# Designing a helical minibinder for a STAS/SEC14 domain protein

The target is a STAS/SEC14 domain-containing protein from Alphaproteobacteria, and the sequence used here may represent a single domain of it. The binding site is a largely hydrophobic surface made of helices and an adjoining loop.

Target sequence: MISVETTSNNSILIITPQGPLERQDFETIGKEFDQAIVSSGKVTGLMIKMKSFPGWENFEAIATHLSFVAGHHRLIERIAVATDNSFLKLVPGLASYFVHPKIQVFDLSETEQAISWLETGVR

Starting binder, 68 residues: SESEEEEEEERRERILMAFYAFLFMLAMLIAQLRRQNAGASEEERRRNRREAIEVLEQMIDMLNEHLN

Two binder helices cover the site. Helix 1 runs from target Tyr97, Phe98, Leu94 and Val91 to the target loop bearing Phe53 and Trp56, then reaches target Phe59. Helix 2 returns from there past target Ile62, Ala63, Leu66 and Ser67 to Phe98.

All structures and binding effects below are computed estimates that experiments would have to confirm. Each variant is made from the best design so far, called the reference, and compared with it.

## Polar side chains and the interface rim

Valine in place of binder Gln58, on helix 2, is predicted to be tolerated, and the starting design remains the reference. Glutamine hydrogen-bonds to target Ser67 and the backbone of Ala63 while resting against Ala63 and Leu66. Valine keeps only the contact with target Leu66. The hydrogen bonds may bring little net benefit, since polar groups must give up water to form them.

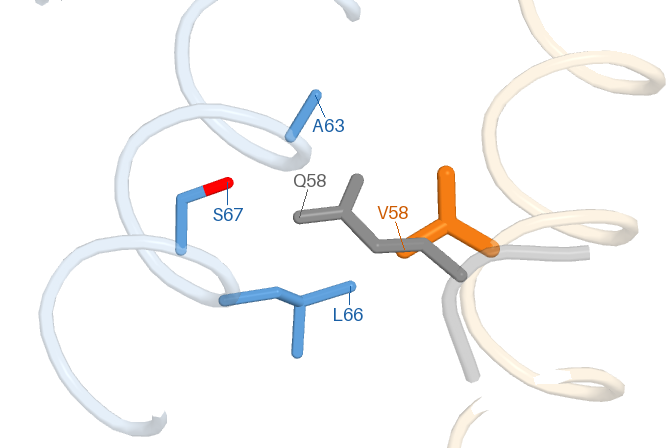
Valine (orange) in place of binder Gln58 (gray), with target Ala63, Leu66 and Ser67 in blue. These views use one predicted model apiece and draw its polar contacts as dashes; the description keeps to bonds found in a majority of the models.

Methionine in place of Glu13 together with serine in place of Gln32, both on binder helix 1, gives a predicted loss. In the reference, Glu13 grazes target Tyr97, while Gln32 hydrogen-bonds to the backbone of target Trp56 and lies against Phe59 and Ile62. The variant cannot be placed reliably on the target. Serine may be too short to do glutamine's job, but the effects of the two edits cannot be separated.

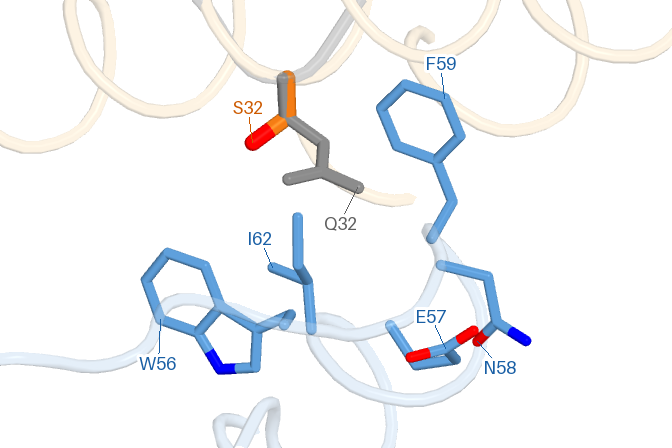
Serine in place of binder Gln32, with target Trp56, Glu57, Asn58, Phe59 and Ile62.

With lysine in place of binder Tyr20, on helix 1, the modelled interface improves, and this variant becomes the reference. Both side chains make only marginal contact with target Leu94, so the contacts do not explain the gain.

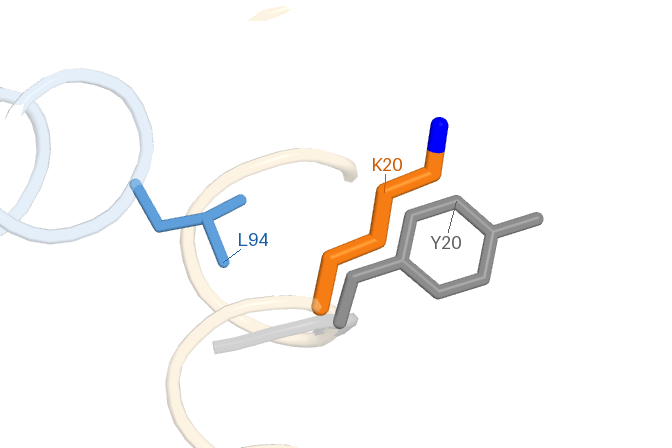
Lysine in place of binder Tyr20, near target Leu94.

Valine in place of binder Asn48, on helix 2, is expected to reduce affinity. Asparagine sits against target Phe59, whereas the variant has no dependable bound arrangement. Valine branches close to the backbone and may fit this stretch of helix poorly, despite being more hydrophobic.

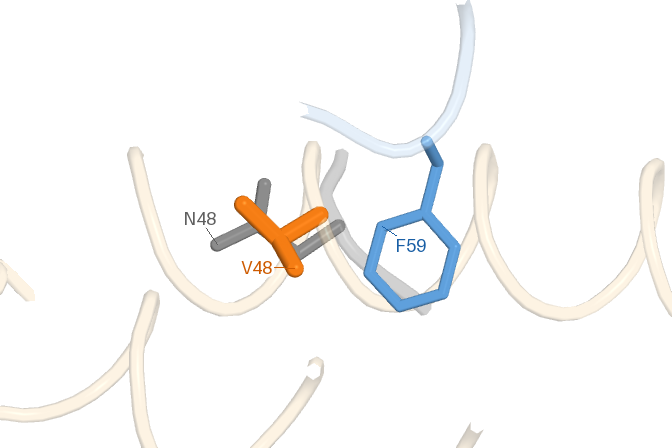
Valine in place of binder Asn48, with target Phe59.

## The target patch from Phe87 to Phe98 and the binder's C-terminus

Alanine in place of binder His66, near the end of helix 2, leaves predicted binding about the same and is not carried forward. In the reference, histidine contacts target Phe98 and hydrogen-bonds to the backbone of Tyr97. Alanine loses the bond but still touches Phe98, and binder Met62 now meets that ring too, perhaps compensating.

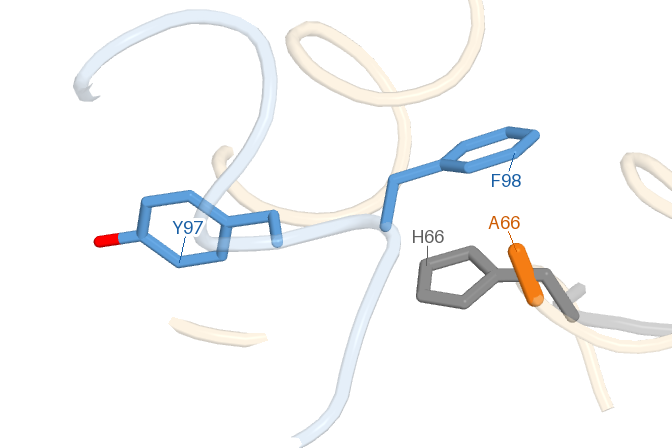
Alanine in place of binder His66, with target Tyr97 and Phe98.

When the binder has tyrosine in place of Phe24, on helix 1, the modelled interface deteriorates. Phenylalanine nestles among target Phe87, Val91 and Leu94, and tyrosine retains only the first two. The added hydroxyl is probably unwelcome in these nonpolar surroundings and may shift the ring.

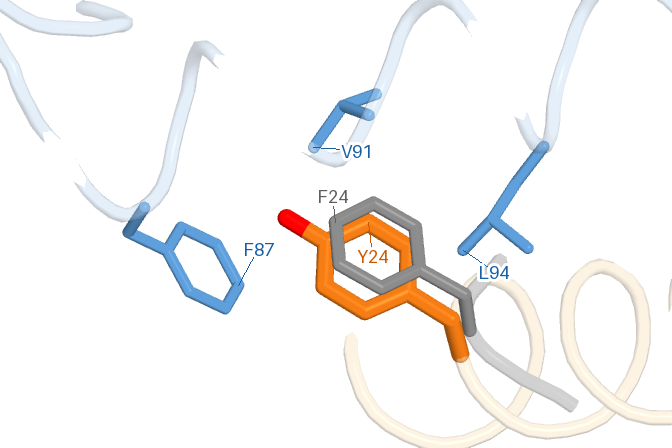
Tyrosine in place of binder Phe24, with target Phe87, Val91 and Leu94.

Aspartate in place of binder Glu65, on helix 2, is predicted to be neutral, so the reference stands. Neither acid makes a lasting contact with the target. A hydrogen bond appears elsewhere, between binder Arg35 and the backbone of target Trp56, without evident benefit.

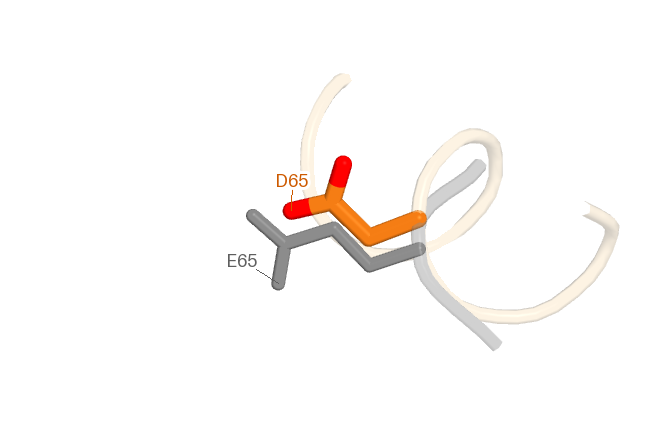
Aspartate in place of binder Glu65, with no target residue near enough to be drawn.

## Facing target Phe59, Tyr97 and Leu66

Tyrosine in place of binder Ala52, on helix 2, is predicted to be damaging. Alanine's methyl group touches target Phe59, which is also surrounded by binder residues such as Leu29, Leu33 and Asn48. With tyrosine, the binder's position on the target becomes uncertain. A large, rigid ring may not fit among this particular set of neighbours.

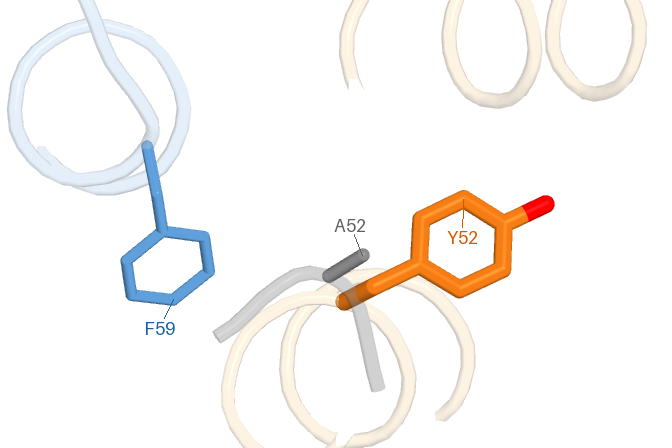
Tyrosine in place of binder Ala52, with target Phe59.

Phenylalanine in place of binder Glu13 brings a predicted gain and joins Lys20 in the reference. Where glutamate only brushes target Tyr97, phenylalanine packs against it. An aromatic ring plausibly covers the tyrosine better than a carboxylate, which prefers to stay hydrated. The earlier loss with Met13 and Ser32 therefore does not reflect a general need for polarity at position 13.

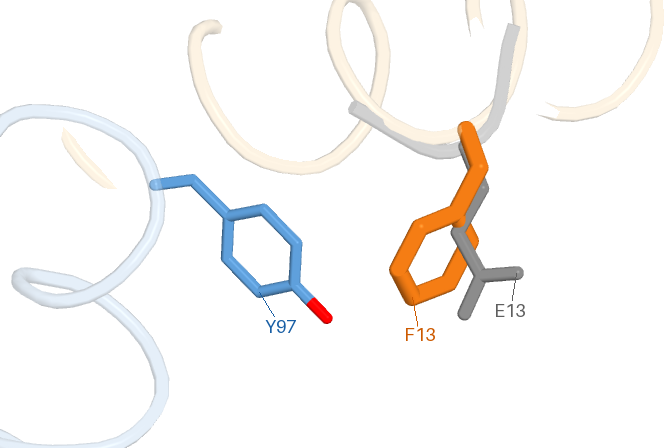
Phenylalanine in place of binder Glu13, beside target Tyr97.

Glutamate in place of binder Met59, on helix 2, causes a large predicted loss. Methionine has only slight contact with target Leu66, yet the variant yields no trustworthy model of the complex. One inference is that the edit puts a charge into a sheltered, nonpolar space, disturbing either the interface or the packing between the binder's helices.

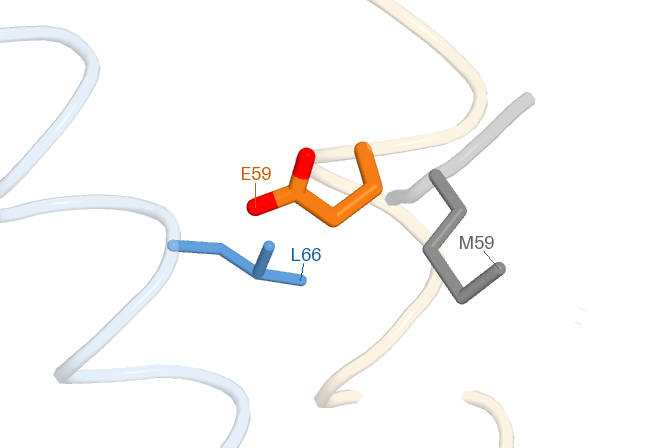
Glutamate in place of binder Met59, with the variant overlaid on the reference pose near target Leu66.

## Aliphatic positions along the binder's contact face

Methionine in place of binder Leu33, on helix 1, is expected to reduce affinity. Both residues lie against target Phe59, so no lost partner accounts for the result. Leucine's more compact, less flexible side chain may simply match the ring better.

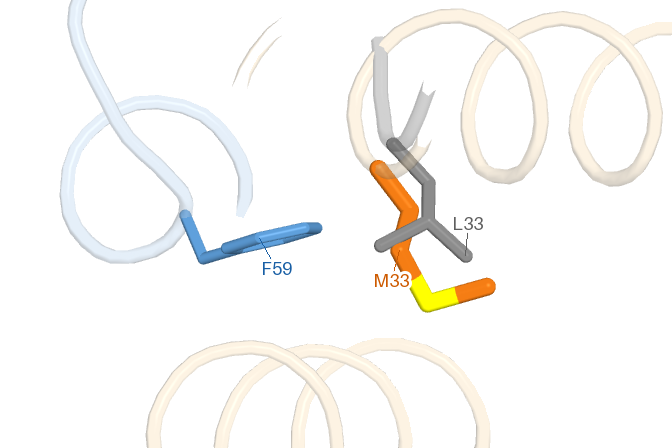
Methionine in place of binder Leu33, beside target Phe59.

With glycine in place of binder Ala21, on helix 1, the modelled interface holds level, and alanine stays. A faint contact with target Leu94 gives way to a faint one with Phe98. The methyl group appears to contribute little in this reference.

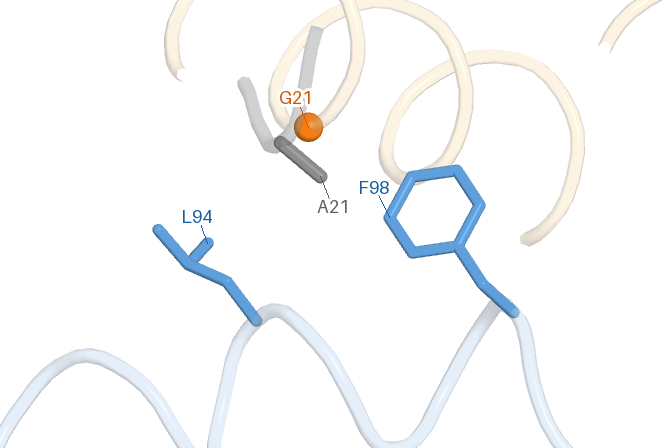
Glycine in place of binder Ala21, with target Leu94 and Phe98.

Valine in place of binder Leu29, also on helix 1, is predicted to be advantageous and is carried forward. Leucine rests on target Phe59, while the shorter valine scarcely reaches it. Binder Asn48 also loses its contact with that ring, and binder Met59 settles against target Leu66. Removing bulk may let the helices seat differently, with a benefit away from the edit itself.

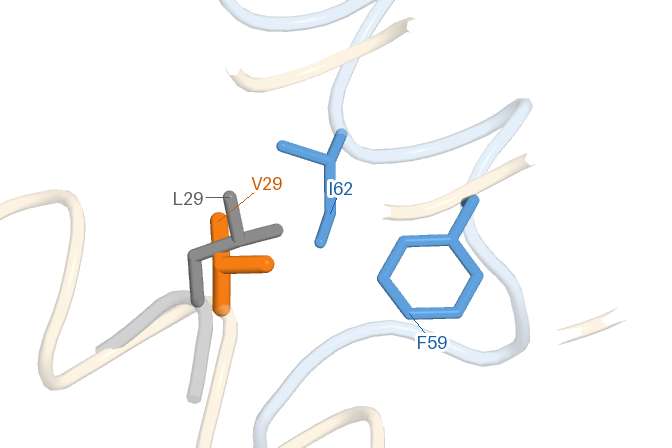
Valine in place of binder Leu29, with target Phe59 and Ile62.

Tyrosine in place of binder Ala52, now in a reference containing Phe13 and Val29, is predicted to be tolerated, though it is not adopted. Like alanine, it contacts target Phe59. Binder Met25 gains a contact with target Trp56, while binder Met59 loses its packing against target Leu66. The same edit gives a predicted loss in the earlier background, so context matters: the smaller Val29 may leave room for the ring, although position 13 also differs.

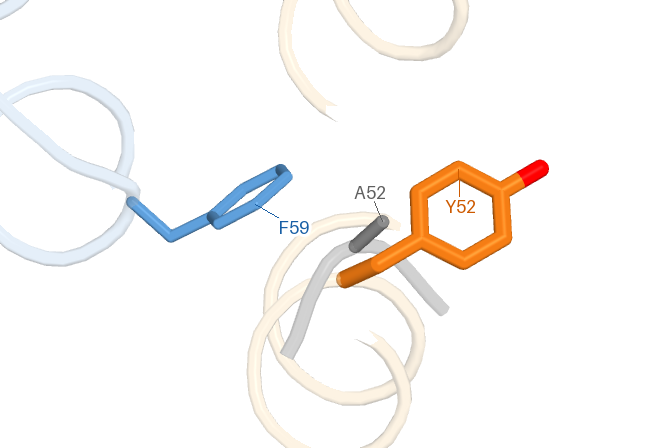
Tyrosine in place of binder Ala52, beside target Phe59.

## Binder helix 2 and the target loop

Isoleucine in place of binder Gln58 produces a predicted loss. It preserves the packing against target Ala63 and Leu66 but cannot hydrogen-bond to Ser67 or the Ala63 backbone. Valine gives up the same bonds without a penalty, so their absence is not a sufficient explanation. Isoleucine's extra bulk, or the changes since made to the reference, may be responsible.

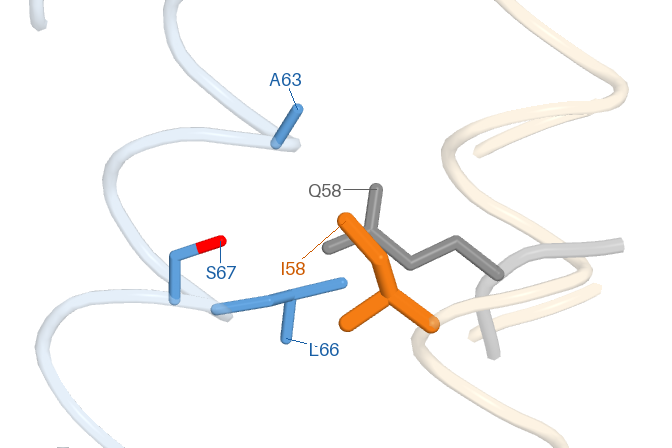
Isoleucine in place of binder Gln58, with target Ala63, Leu66 and Ser67.

With phenylalanine in place of binder Leu63, on helix 2, the modelled interface deteriorates. Either side chain meets target Phe98, but in the variant binder Ala21 no longer rests against target Leu94. The larger ring may nudge helix 1 away from the target without finding a new partner of its own.

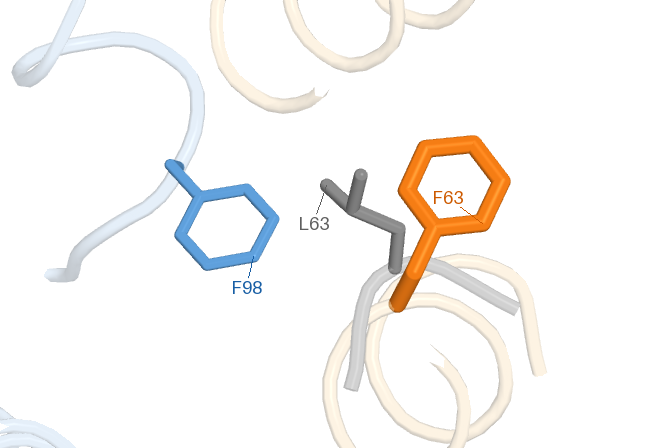
Phenylalanine in place of binder Leu63, beside target Phe98.

Methionine in place of binder Gln32 is expected to leave affinity essentially unchanged, and glutamine is retained. Methionine loses the hydrogen bond to the backbone of target Trp56, keeps the packing against Trp56, Phe59 and Ile62, and adds Asn58. Binder Arg35 and Gln36 both gain hydrogen bonds to the backbone of target Glu57. A side chain of similar length seems able to fill this space, perhaps helped by its neighbours' new bonds.

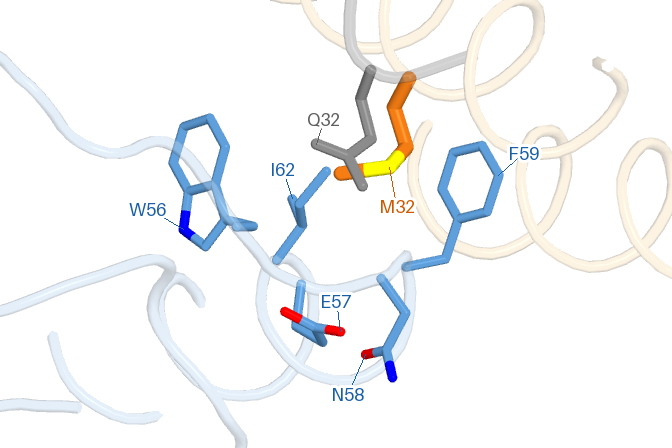
Methionine in place of binder Gln32, with target Trp56, Glu57, Asn58, Phe59 and Ile62.

Methionine in place of Ala52 combined with tryptophan in place of His66, both on binder helix 2, is expected to enhance affinity, and the pair enters the reference. Met52 maintains the contact with target Phe59 through a longer, flexible side chain. Trp66 keeps the contact with target Phe98 and hydrogen-bonds to the backbone of Tyr97, which histidine does not do in the preceding reference. Meanwhile, binder Ala21 and Met59 lose their packing against target Leu94 and Leu66, respectively. Fuller coverage of either target phenylalanine could explain the gain, but neither edit is tested alone.

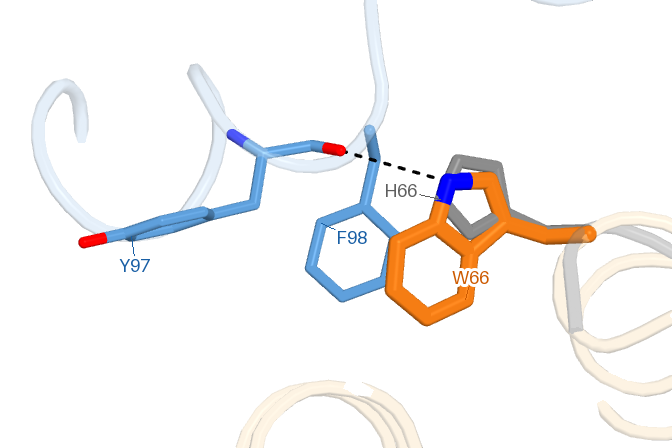
Tryptophan in place of binder His66, with target Tyr97 and Phe98.

## The interface as a whole

The best design overall carries Phe13, Lys20, Val29, Met52 and Trp66. It shows a large predicted gain over the start, and its interface is modelled with confidence.

Final binder: SESEEEEEEERRFRILMAFKAFLFMLAMVIAQLRRQNAGASEEERRRNRREMIEVLEQMIDMLNEWLN

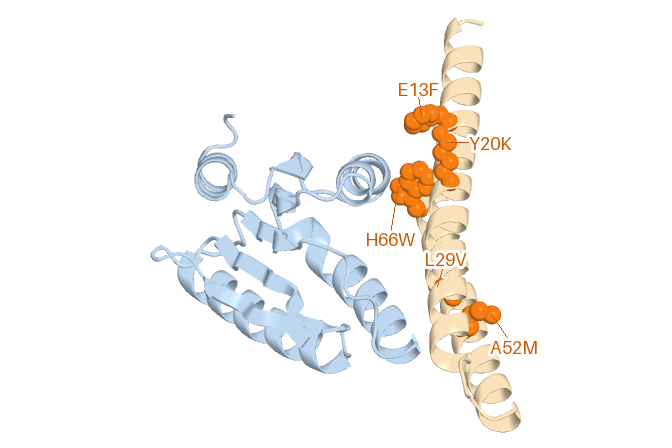
The whole final complex, with the target in pale blue, the binder in pale orange and the side chains that differ from the start as orange spheres.

The predictions favor a binder that covers the target's aromatic residues with well-fitted nonpolar side chains. At one end, binder Phe13 and Met17 cover target Tyr97, while binder Ala21, Leu63 and Trp66 meet target Phe98. Position 13 does better with phenylalanine than glutamate, and position 63 with leucine than phenylalanine. Binder position 24 favors a ring without a hydroxyl against target Phe87, Val91 and Leu94. At the rim, binder position 20 favors lysine over tyrosine, for reasons that remain unclear.

At the other end, binder Met28 lies against target Phe53 and Trp56, and binder Gln32, Leu33, Gln36, Glu51, Met52 and Val55 surround target Phe59. Here the models favor the smaller valine at binder position 29, leucine at 33, and probably a long side chain such as glutamine or methionine at 32. Met52 is supported only in combination with Trp66. Between the two ends, binder Gln58 and Met62 cover target Leu66, with the glutamine also supplying hydrogen bonds.

The predictions argue most strongly against glutamate at binder position 59, however small that position's direct contact. They also disfavor valine at 48, isoleucine at 58, and tyrosine at 52 in the background containing Leu29. On this largely hydrophobic site, they reward the fit of a side chain among its neighbours more consistently than added size or hydrophobicity.